Scientist: A leucine sits on a loop at one end of an arginine-rich site on our target, a DUF6650 family protein from Streptomyces.

The target sequence is MGIRPTSFSAFGFGVNWEFTKSDKDIAQEVMDFLADKRVLTIGYARPQAEAAACLASAAECRARLSEYLDQLKKPGGDLRIWLRAMRQAFVDFIEAGGLHGRRFGPEAYDAFNEALAQLRNHVQQQADEVSGRYKLTGLNLPGAEMQSAD

The starting minibinder, 74 residues long, is MTEEEREERRRRKEEAADVVFMAFHDLQNVIDGERDRAIDNDNDDPAPFEELKKAKRSSKRDYERAMREIAEAD

Backbone model:
């Protein structure tokens, strides 16, 4: 647990203390957060109702990754690069699906499941880099290795 | 109004709402990009973000209105 002064002077005390998180702590929190998100864990499916829920889940992930990125203190660094890449993968998924997944369409081929697989593959790639760098358990996303499911 | 006419009206309103949603999504991406650039350049000037945040709030209200109009069209 890291402790860092944030200001000089407070009510009767000369230093305000706050806990600062290490990059490893932030990386672990990101892995824990992503491990149970619907868009990353739901089985492959075709129903339009699942697409909307997955897009809401992706929007949550995108926003939360921005919050984690704000917690990193170093302007440079590999974790920042990897988390930005993860965020971009969710941005791309949201753009592909549009409002409530309407852009995936009801196709005979499954554009929704292909988009899920691409998202999971990109997130898994970055998660592997993070886990290797910080010696974490990491992620094992269902279907991330199923690129040929097209 | 026929069921087919009702479905077409709803489809048009949903298509319009999708445009507003995507504009809101794009604006969030612009804000993230400005934040990334500010961090990379060690720039803590808040002024660029305040205008973007105002635009984001306005865009969100437009999206919420579009969604209400879809609900009211049914």
């Amino acid at each position: 647990m890291g402790i860092r002064p944030t200001s000089f002077s407070a009510f009767g005390f000369g230093v305000n203390w706050e806990f600062t998180k290490s990059d490893k702590d932030i990386a672990q929190e990101v892995m824990d957060f992503l491990a149970d998100k619907r868009v990353l864990t739901i089985g492959y499916a075709r129903p339009q109702a699942e697409a909307a829920a997955c897009l809401a889940s992706a929007a949550e992930c995108r926003a939360r990754l921005s919050e984690y990125l704000d917690q990193l203190k170093k302007p440079g660094g590999d974790l920042r690069i990897w988390l930005r890449a993860m965020r971009q993968a969710f941005v791309d998924f949201i753009e592909a699906g549009g409002l409530h997944g309407r852009r995936f369409g009801p196709e005979a081929y499954d554009a929704f499941n292909e988009a899920l697989a691409q998202l999971r593959n990109h997130v898994q790639q970055q998660a592997d880099e993070v886990s290797g760098r910080y010696k974490l358990t990491g992620l094992n996303l269902p279907g991330a290795e199923m690129q040929s499911a097209d | 109004m026929t069921e087919e006419e009702r479905e077409e009206r709803r489809r048009r309103k949903e298509e319009a709402a999708d445009v507003v949603f995507m504009a809101f999504h794009d604006l969030q991406n612009v804000i993230d990009g400005e934040r990334d650039r500010a961090i990379d350049n060690d720039n803590d000037d808040p002024a660029p973000f305040e205008e973007l945040k105002k635009a984001k709030r306005s865009s969100k209200r437009d999206y919420e209105r579009a969604m209400r109009e879809i609900a009211e069209a049914d």

How do they meet?

Colleague: Every structure and outcome here is a computed prediction, with no experimental measurement behind it. That leucine is the target's Leu99, and the binder's Asp18, Phe21 and Met67 gather around it. Along the binder's first helix, His25 rests on target Val91 and Ile94, while Asp32, Asp36 and Asp40 face target Arg62, Arg87 and Arg84.

Scientist: What happens if the binder's glutamate 15 goes to leucine and aspartate 18 to glycine?

Colleague: That is predicted to be harmful. Asp18 hydrogen-bonds to the target's Leu99 backbone and forms a salt bridge with Arg103, whereas glycine only grazes the loop. Leu15 finds target His100, but the binder shifts and its Phe21 leaves Gly98 and Leu99. The start remains the working design.

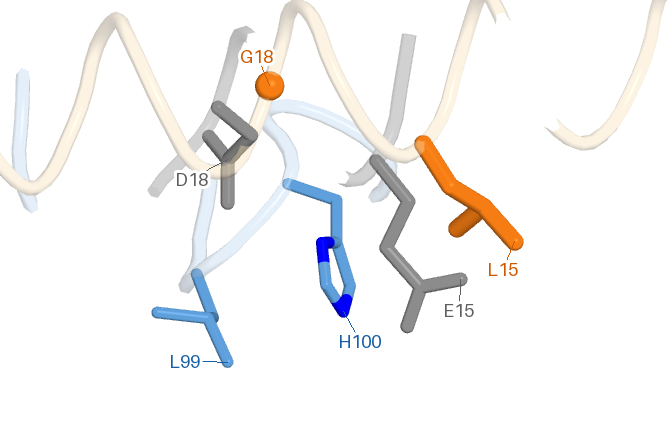
Aspartate 18 to glycine and glutamate 15 to leucine, with the old binder laid onto the new pose, old side chains gray, new ones orange, and target Leu99 and His100 blue. Each close-up shows one of several predicted models, with close polar atoms joined by dashes; the discussion ignores those that don't recur across predictions.

Scientist: And glutamate 14 to glutamine, glutamate 15 to leucine and aspartate 36 to asparagine?

Colleague: These are predicted to be very harmful, leaving no reliable placement for the binder. Asp36 pairs with target Arg84 and Arg87, and asparagine keeps its shape without its charge. That may matter most, since the glutamates only brush target Arg102, but the effects cannot be separated.

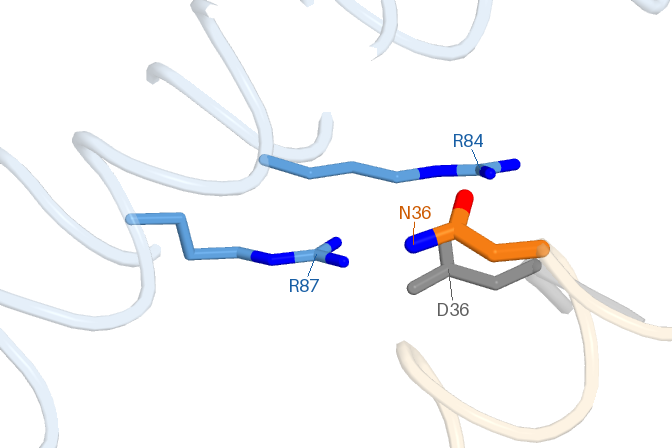
Aspartate 36 to asparagine, overlaid on the earlier pose beside target Arg84 and Arg87.

Scientist: What about glutamate 14 to aspartate with aspartate 32 to tryptophan?

Colleague: The prediction is very harmful. Position 14 stays peripheral. Asp32 bridges target Arg62 and Arg87 and hydrogen-bonds to Ser66, while tryptophan merely leans on Ser66. A bulky neutral ring probably suits those positive charges poorly.

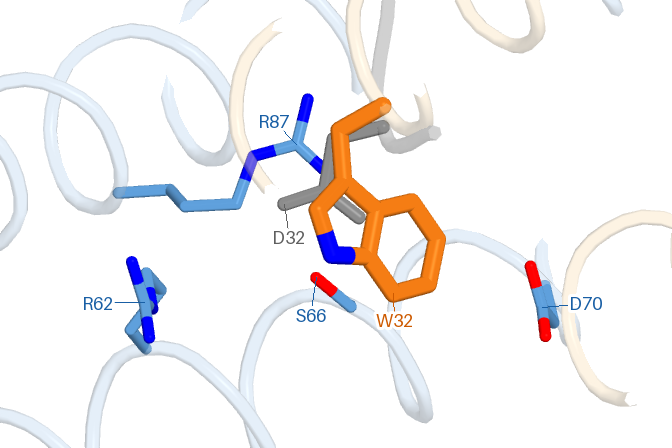
Aspartate 32 to tryptophan among target Arg62, Ser66, Asp70 and Arg87.

Scientist: Suppose glutamate 14 goes to lysine, aspartate 18 to glycine and aspartate 36 to alanine?

Colleague: Together they are predicted to be very harmful, and the binder's position becomes uncertain. The acids that pair with target Arg103, Arg84 and Arg87 are gone, and lysine could add repulsion near Arg102.

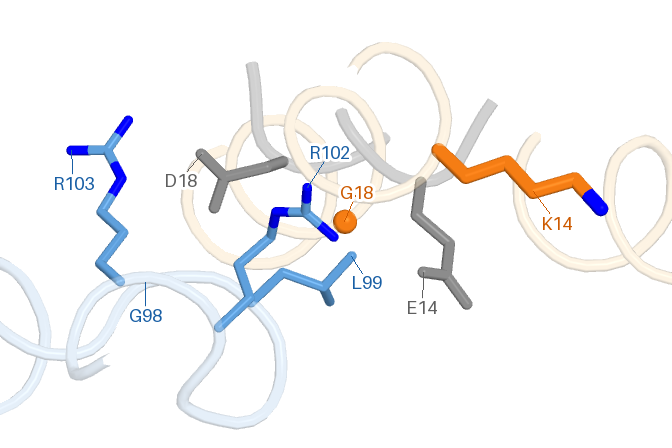
Aspartate 18 to glycine and glutamate 14 to lysine, overlaid on the earlier pose near target Leu99, Arg102 and Arg103.

Scientist: How does alanine 17 to tyrosine fare with aspartate 18 to valine?

Colleague: It comes out as very harmful. Tyrosine hardly reaches target Leu99, just like alanine. Valine cannot supply Asp18's hydrogen bond or salt bridge, and the binder's Met22 also loses target Glu95 and Arg103, suggesting that this whole end loosens.

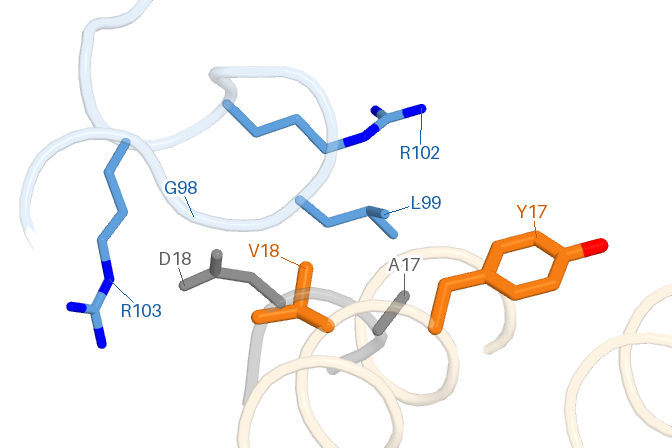
Aspartate 18 to valine and alanine 17 to tyrosine by target Gly98, Leu99, Arg102 and Arg103.

Scientist: And glutamate 14 to leucine with aspartate 40 to glycine?

Colleague: This pair is predicted to be very harmful, with no dependable arrangement of the complex. Glycine removes Asp40's salt bridge to target Arg84 and may weaken the helix, while leucine removes an acid near target Arg102. Either could contribute.

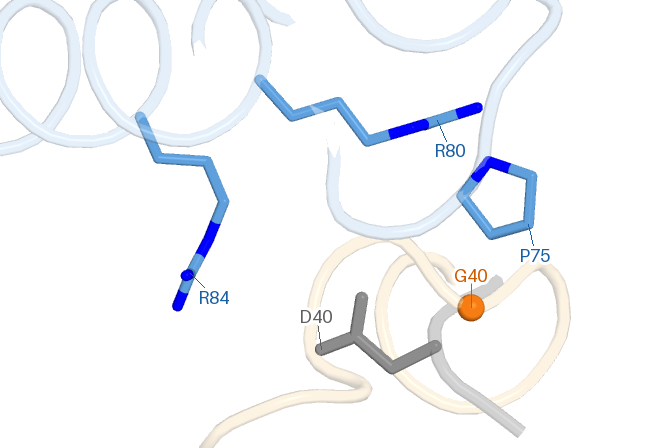
Aspartate 40 to glycine near target Pro75, Arg80 and Arg84.

Scientist: What comes of glutamate 15 to aspartate and asparagine 29 to tyrosine?

Colleague: A very harmful effect is predicted. Asn29 lies against target Val91, whereas tyrosine contacts and hydrogen-bonds to Glu95. Asp15 has no lasting partner. The binder shifts and its Asp18 loses the bridge to target Arg103, so accommodating the ring may cost more than it brings.

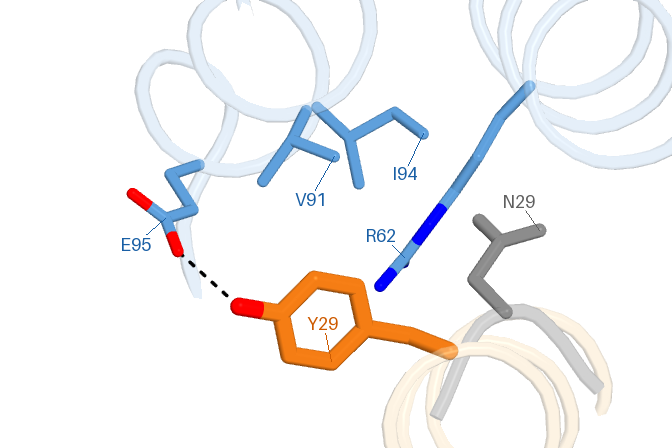
Asparagine 29 to tyrosine near target Val91 and Glu95, with the old binder laid onto the new pose.

Scientist: What about aspartate 18 to glutamate and aspartate 36 to tyrosine?

Colleague: They are predicted to be very harmful, and the binder cannot be placed with confidence. Glutamate keeps the charge but may be too long for the target's Leu99 backbone. Tyrosine cannot replace Asp36's charge pairing with target Arg84 and Arg87.

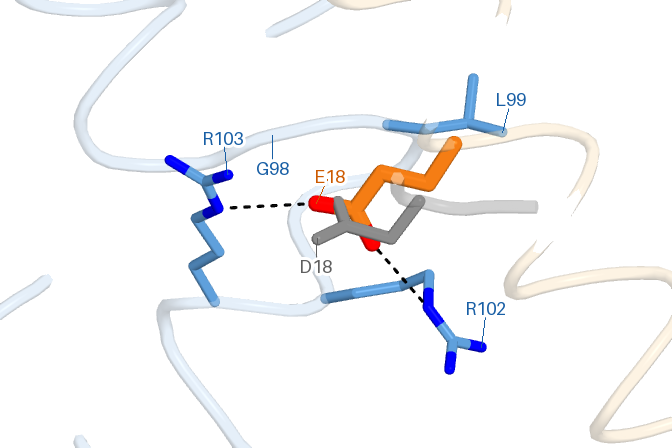
Aspartate 18 to glutamate beside target Gly98, Leu99, Arg102 and Arg103.

Scientist: Take arginine 11 to phenylalanine, histidine 25 to tryptophan and aspartate 40 to glutamate.

Colleague: That set is predicted to be very harmful. Trp25 keeps target Ile94 and trades Val91 for Ala59 and Arg62. Glu40 still bridges to target Arg84, and position 11 stays marginal. These contacts do not explain so large a drop.

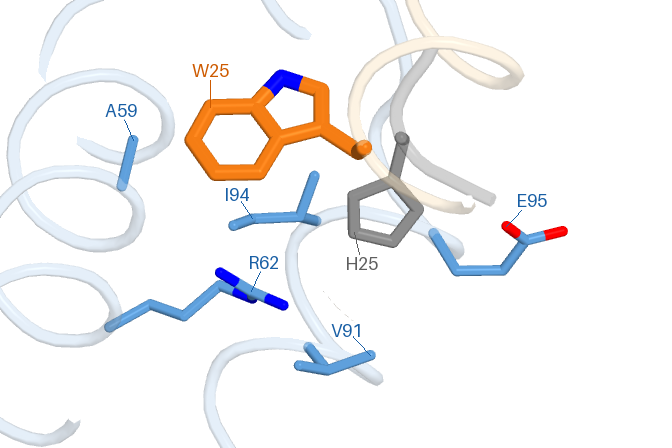
Histidine 25 to tryptophan among target Ala59, Arg62, Val91, Ile94 and Glu95.

Scientist: And aspartate 32 to proline with aspartate 36 to serine?

Colleague: Very harmful, by the prediction, and no convincing complex emerges. The acids facing target Arg62, Arg84 and Arg87 at these positions disappear, and proline, lacking a backbone amide hydrogen, may also distort the helix.

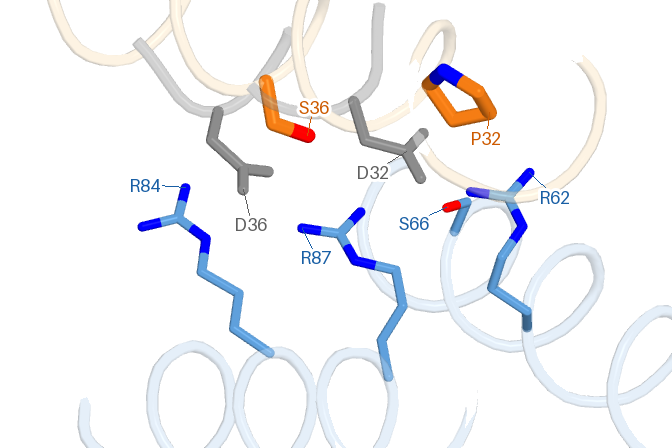
Aspartate 36 to serine and aspartate 32 to proline, overlaid on the earlier pose by target Arg62, Ser66, Arg84 and Arg87.

Scientist: How about valine 19 to aspartate, arginine 35 to tryptophan and alanine 55 to methionine?

Colleague: These are predicted to be helpful, and all three enter the working design. Arg35's salt bridge to target Asp70 gives way to a glancing tryptophan contact, and the binder's His25 gains packing against target Glu95. Positions 19 and 55 have no steady target partner before or after. A more negative binder may suit this arginine-rich site, but the contacts single out no replacement.

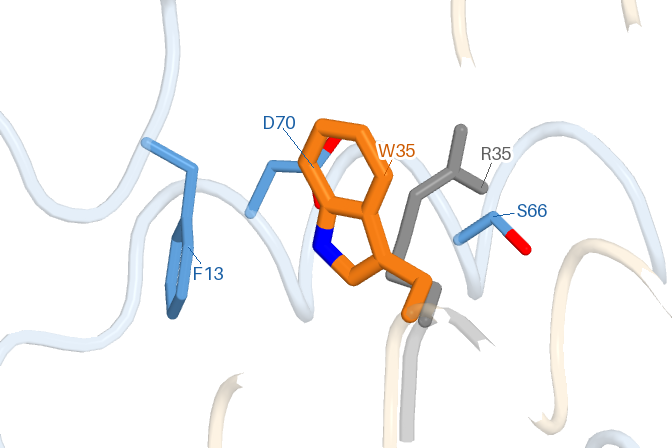
Arginine 35 to tryptophan near target Phe13, Ser66 and Asp70.

Scientist: From there, what do aspartate 18 to isoleucine and proline 46 to glycine do?

Colleague: They are predicted to be very harmful, leaving the placement unresolved. Isoleucine cannot make Asp18's polar links to target Leu99 and Arg103. Glycine removes the ring by which Pro46, in the binder's second helix, rests on target Phe11.

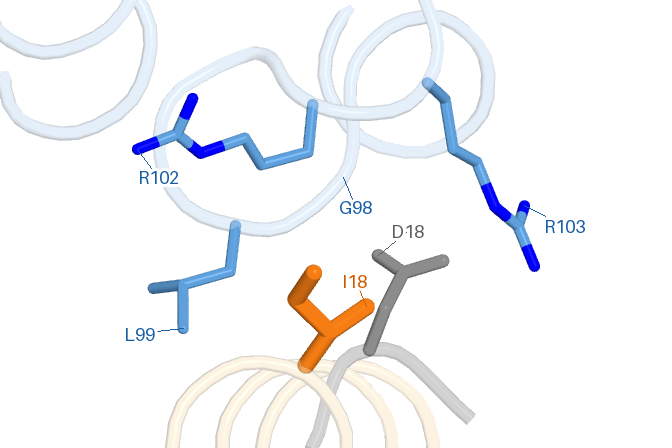
Aspartate 18 to isoleucine beside target Gly98, Leu99, Arg102 and Arg103.

Scientist: And phenylalanine 21 to tyrosine, aspartate 36 to alanine and proline 46 to lysine?

Colleague: The predicted effect is very harmful, with no trustworthy structure to inspect. Phe21 nestles against target Ile94, Gly98 and Leu99, where a hydroxyl might fit poorly. But Asp36's charge and Pro46's ring go too, so the cause is unclear.

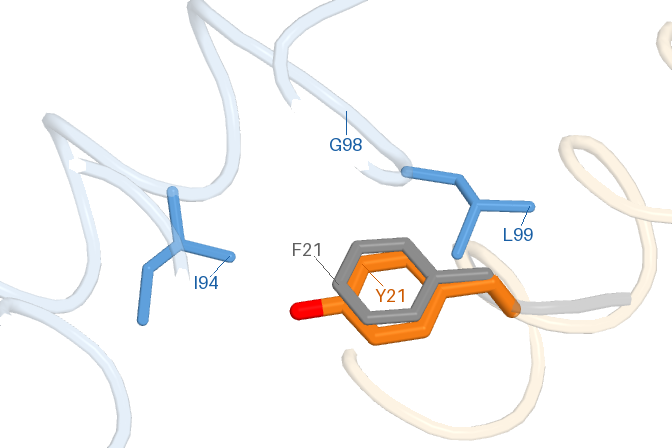
Phenylalanine 21 to tyrosine, overlaid on the earlier pose against target Ile94, Gly98 and Leu99.

Scientist: What of aspartate 18 to methionine, isoleucine 39 to valine and glutamate 50 to alanine?

Colleague: This combination is predicted to be harmful. Val39 keeps the packing against target Pro75 and Arg80, and Ala50 loses only a faint touch on target Phe11. Met18 just skims target Leu55, Gly98 and Arg102, making the loss of Asp18's polar links the likeliest cause.

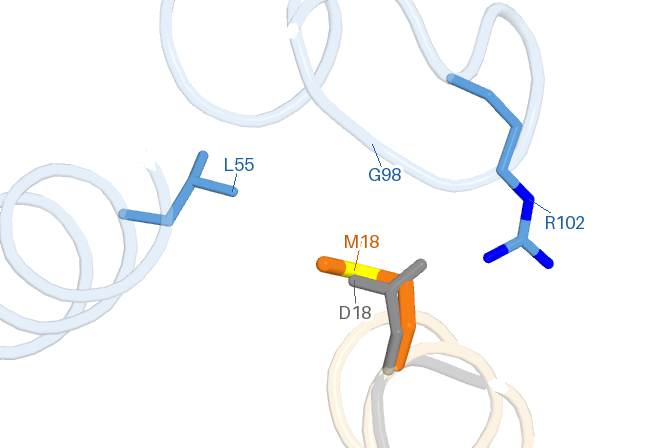
Aspartate 18 to methionine near target Leu55, Gly98 and Arg102, with the old binder laid onto the new pose.

Scientist: Suppose glutamate 15 goes to aspartate, phenylalanine 21 to methionine and methionine 22 to tryptophan?

Colleague: That comes out as very harmful. Trp22 spreads over target Ile94, Glu95, Gly98 and Leu99, while Met21 leaves the loop for Ala59, keeping Ile94. The binder shifts, and its Asp18 loses target Leu99 and Arg103. New hydrogen bonds, including one from Trp22 to the Gly98 backbone, apparently do not compensate.

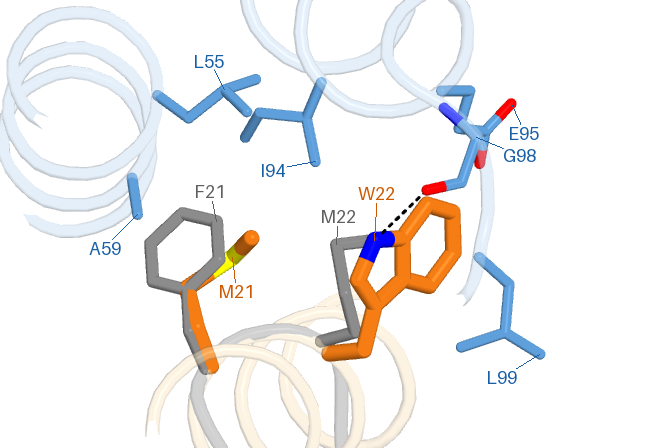
Methionine 22 to tryptophan and phenylalanine 21 to methionine near target Ala59, Ile94, Gly98 and Leu99, with the old binder laid onto the new pose.

Scientist: What about aspartate 32 to glutamate with isoleucine 39 to valine?

Colleague: The pair is predicted to be helpful, and both join the working design. Glu32 keeps the bridges to target Arg62 and Arg87, while Val39 touches Pro75 and Arg80 more lightly than isoleucine. The binder's His25 gains a hydrogen bond to Arg62, and Asp18 adds packing against target Arg103. Glutamate's extra reach may let the helix settle better, though valine could contribute.

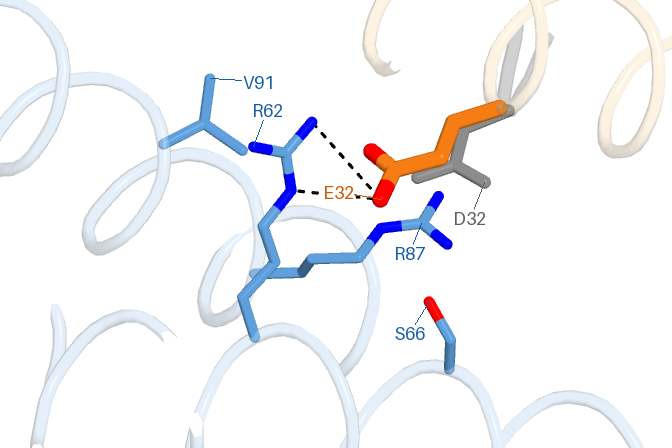
Aspartate 32 to glutamate among target Arg62, Ser66, Arg87 and Val91.

Scientist: And arginine 10 to glutamine with aspartate 18 to methionine?

Colleague: Harmful is the prediction. Position 10 has no stable target contact either way. Met18 gives up the target's loop for Leu55, and the binder's Phe21 likewise leaves Gly98 and Leu99 for Leu55 and Ala59. Hydrophobic contact there seems a poor substitute for Asp18's polar grip.

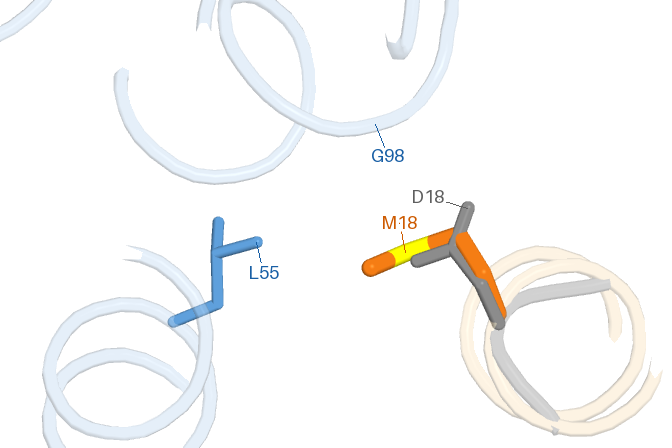
Aspartate 18 to methionine by target Leu55 and Gly98, with the old binder laid onto the new pose.

Scientist: What if aspartate 18 to methionine comes with asparagine 29 to threonine?

Colleague: Then it is predicted to be very harmful. Met18 lies against target Leu55 and His100, and Phe21 again leaves the loop. Thr29 preserves the hydrogen bond that Asn29 now makes to target Arg62. Threonine's branching may strain the helix, but the contacts leave the larger drop unexplained.

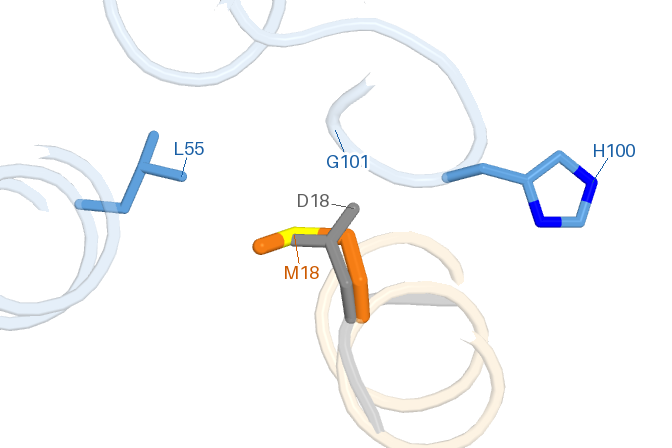
Aspartate 18 to methionine by target Leu55, His100 and Gly101, with the old binder laid onto the new pose.

Scientist: How do glutamine 28 to asparagine and glutamate 32 to aspartate fare?

Colleague: They are predicted to be harmful, so the working design stands. Position 28 still grazes target Arg62, and Asp32 still bridges Arg62 and Arg87, but the binder's Asp42 loses target Pro75. This fits a preference for the longer acid at 32 without isolating it.

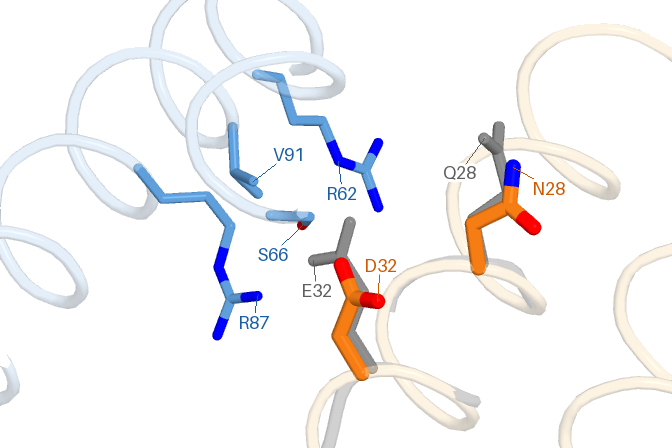
Glutamate 32 to aspartate and glutamine 28 to asparagine near target Arg62, Ser66, Arg87 and Val91.

Scientist: Which design is best overall?

Colleague: The one carrying valine 19 to aspartate, aspartate 32 to glutamate, arginine 35 to tryptophan, isoleucine 39 to valine and alanine 55 to methionine. It is predicted to be far better than the start, with a confidently modelled interface in which Trp35 hydrogen-bonds to target Asp70 and Glu14 pairs with target Arg102.

Its sequence is MTEEEREERRRRKEEAADDVFMAFHDLQNVIEGEWDRAVDNDNDDPAPFEELKKMKRSSKRDYERAMREIAEAD

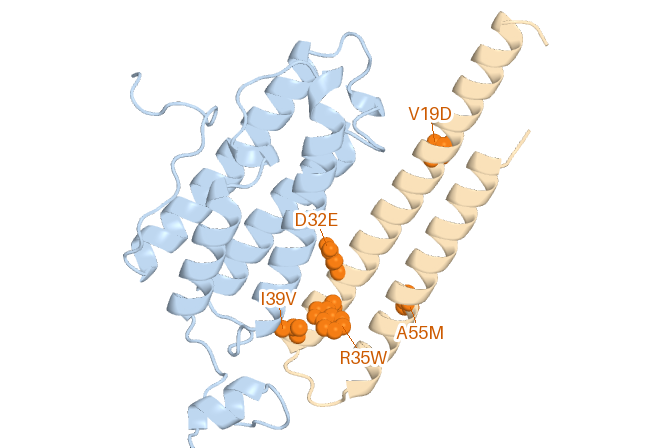
The whole final complex, with the target pale blue, the binder pale orange and side chains that differ from the start as orange spheres.

Scientist: So what does this target want from a binder?

Colleague: The predictions favor a helix that presents acids to the target's arginines on either side of a hydrophobic patch. At one end they favor aspartate at binder position 18, reaching the Leu99 backbone and Arg103; every design that replaces it fares worse. At the other they favor an acid at 32, probably glutamate, with Asp36 and Asp40, facing target Arg62, Arg87 and Arg84. In between, the binder's Phe21, Met22 and His25 cover the surface from Val91 to Leu99, and His25 and Asn29 offer hydrogen bonds to Arg62.

They disfavor removing those acids, putting glycine or proline in their place, or adding bulky rings at 22, 25, 29 or 32, although tryptophan is accommodated at 35. Because the replacements come in groups, each preference is an inference. Across them, new packing does not appear to repay the loss of a well-placed charge pair.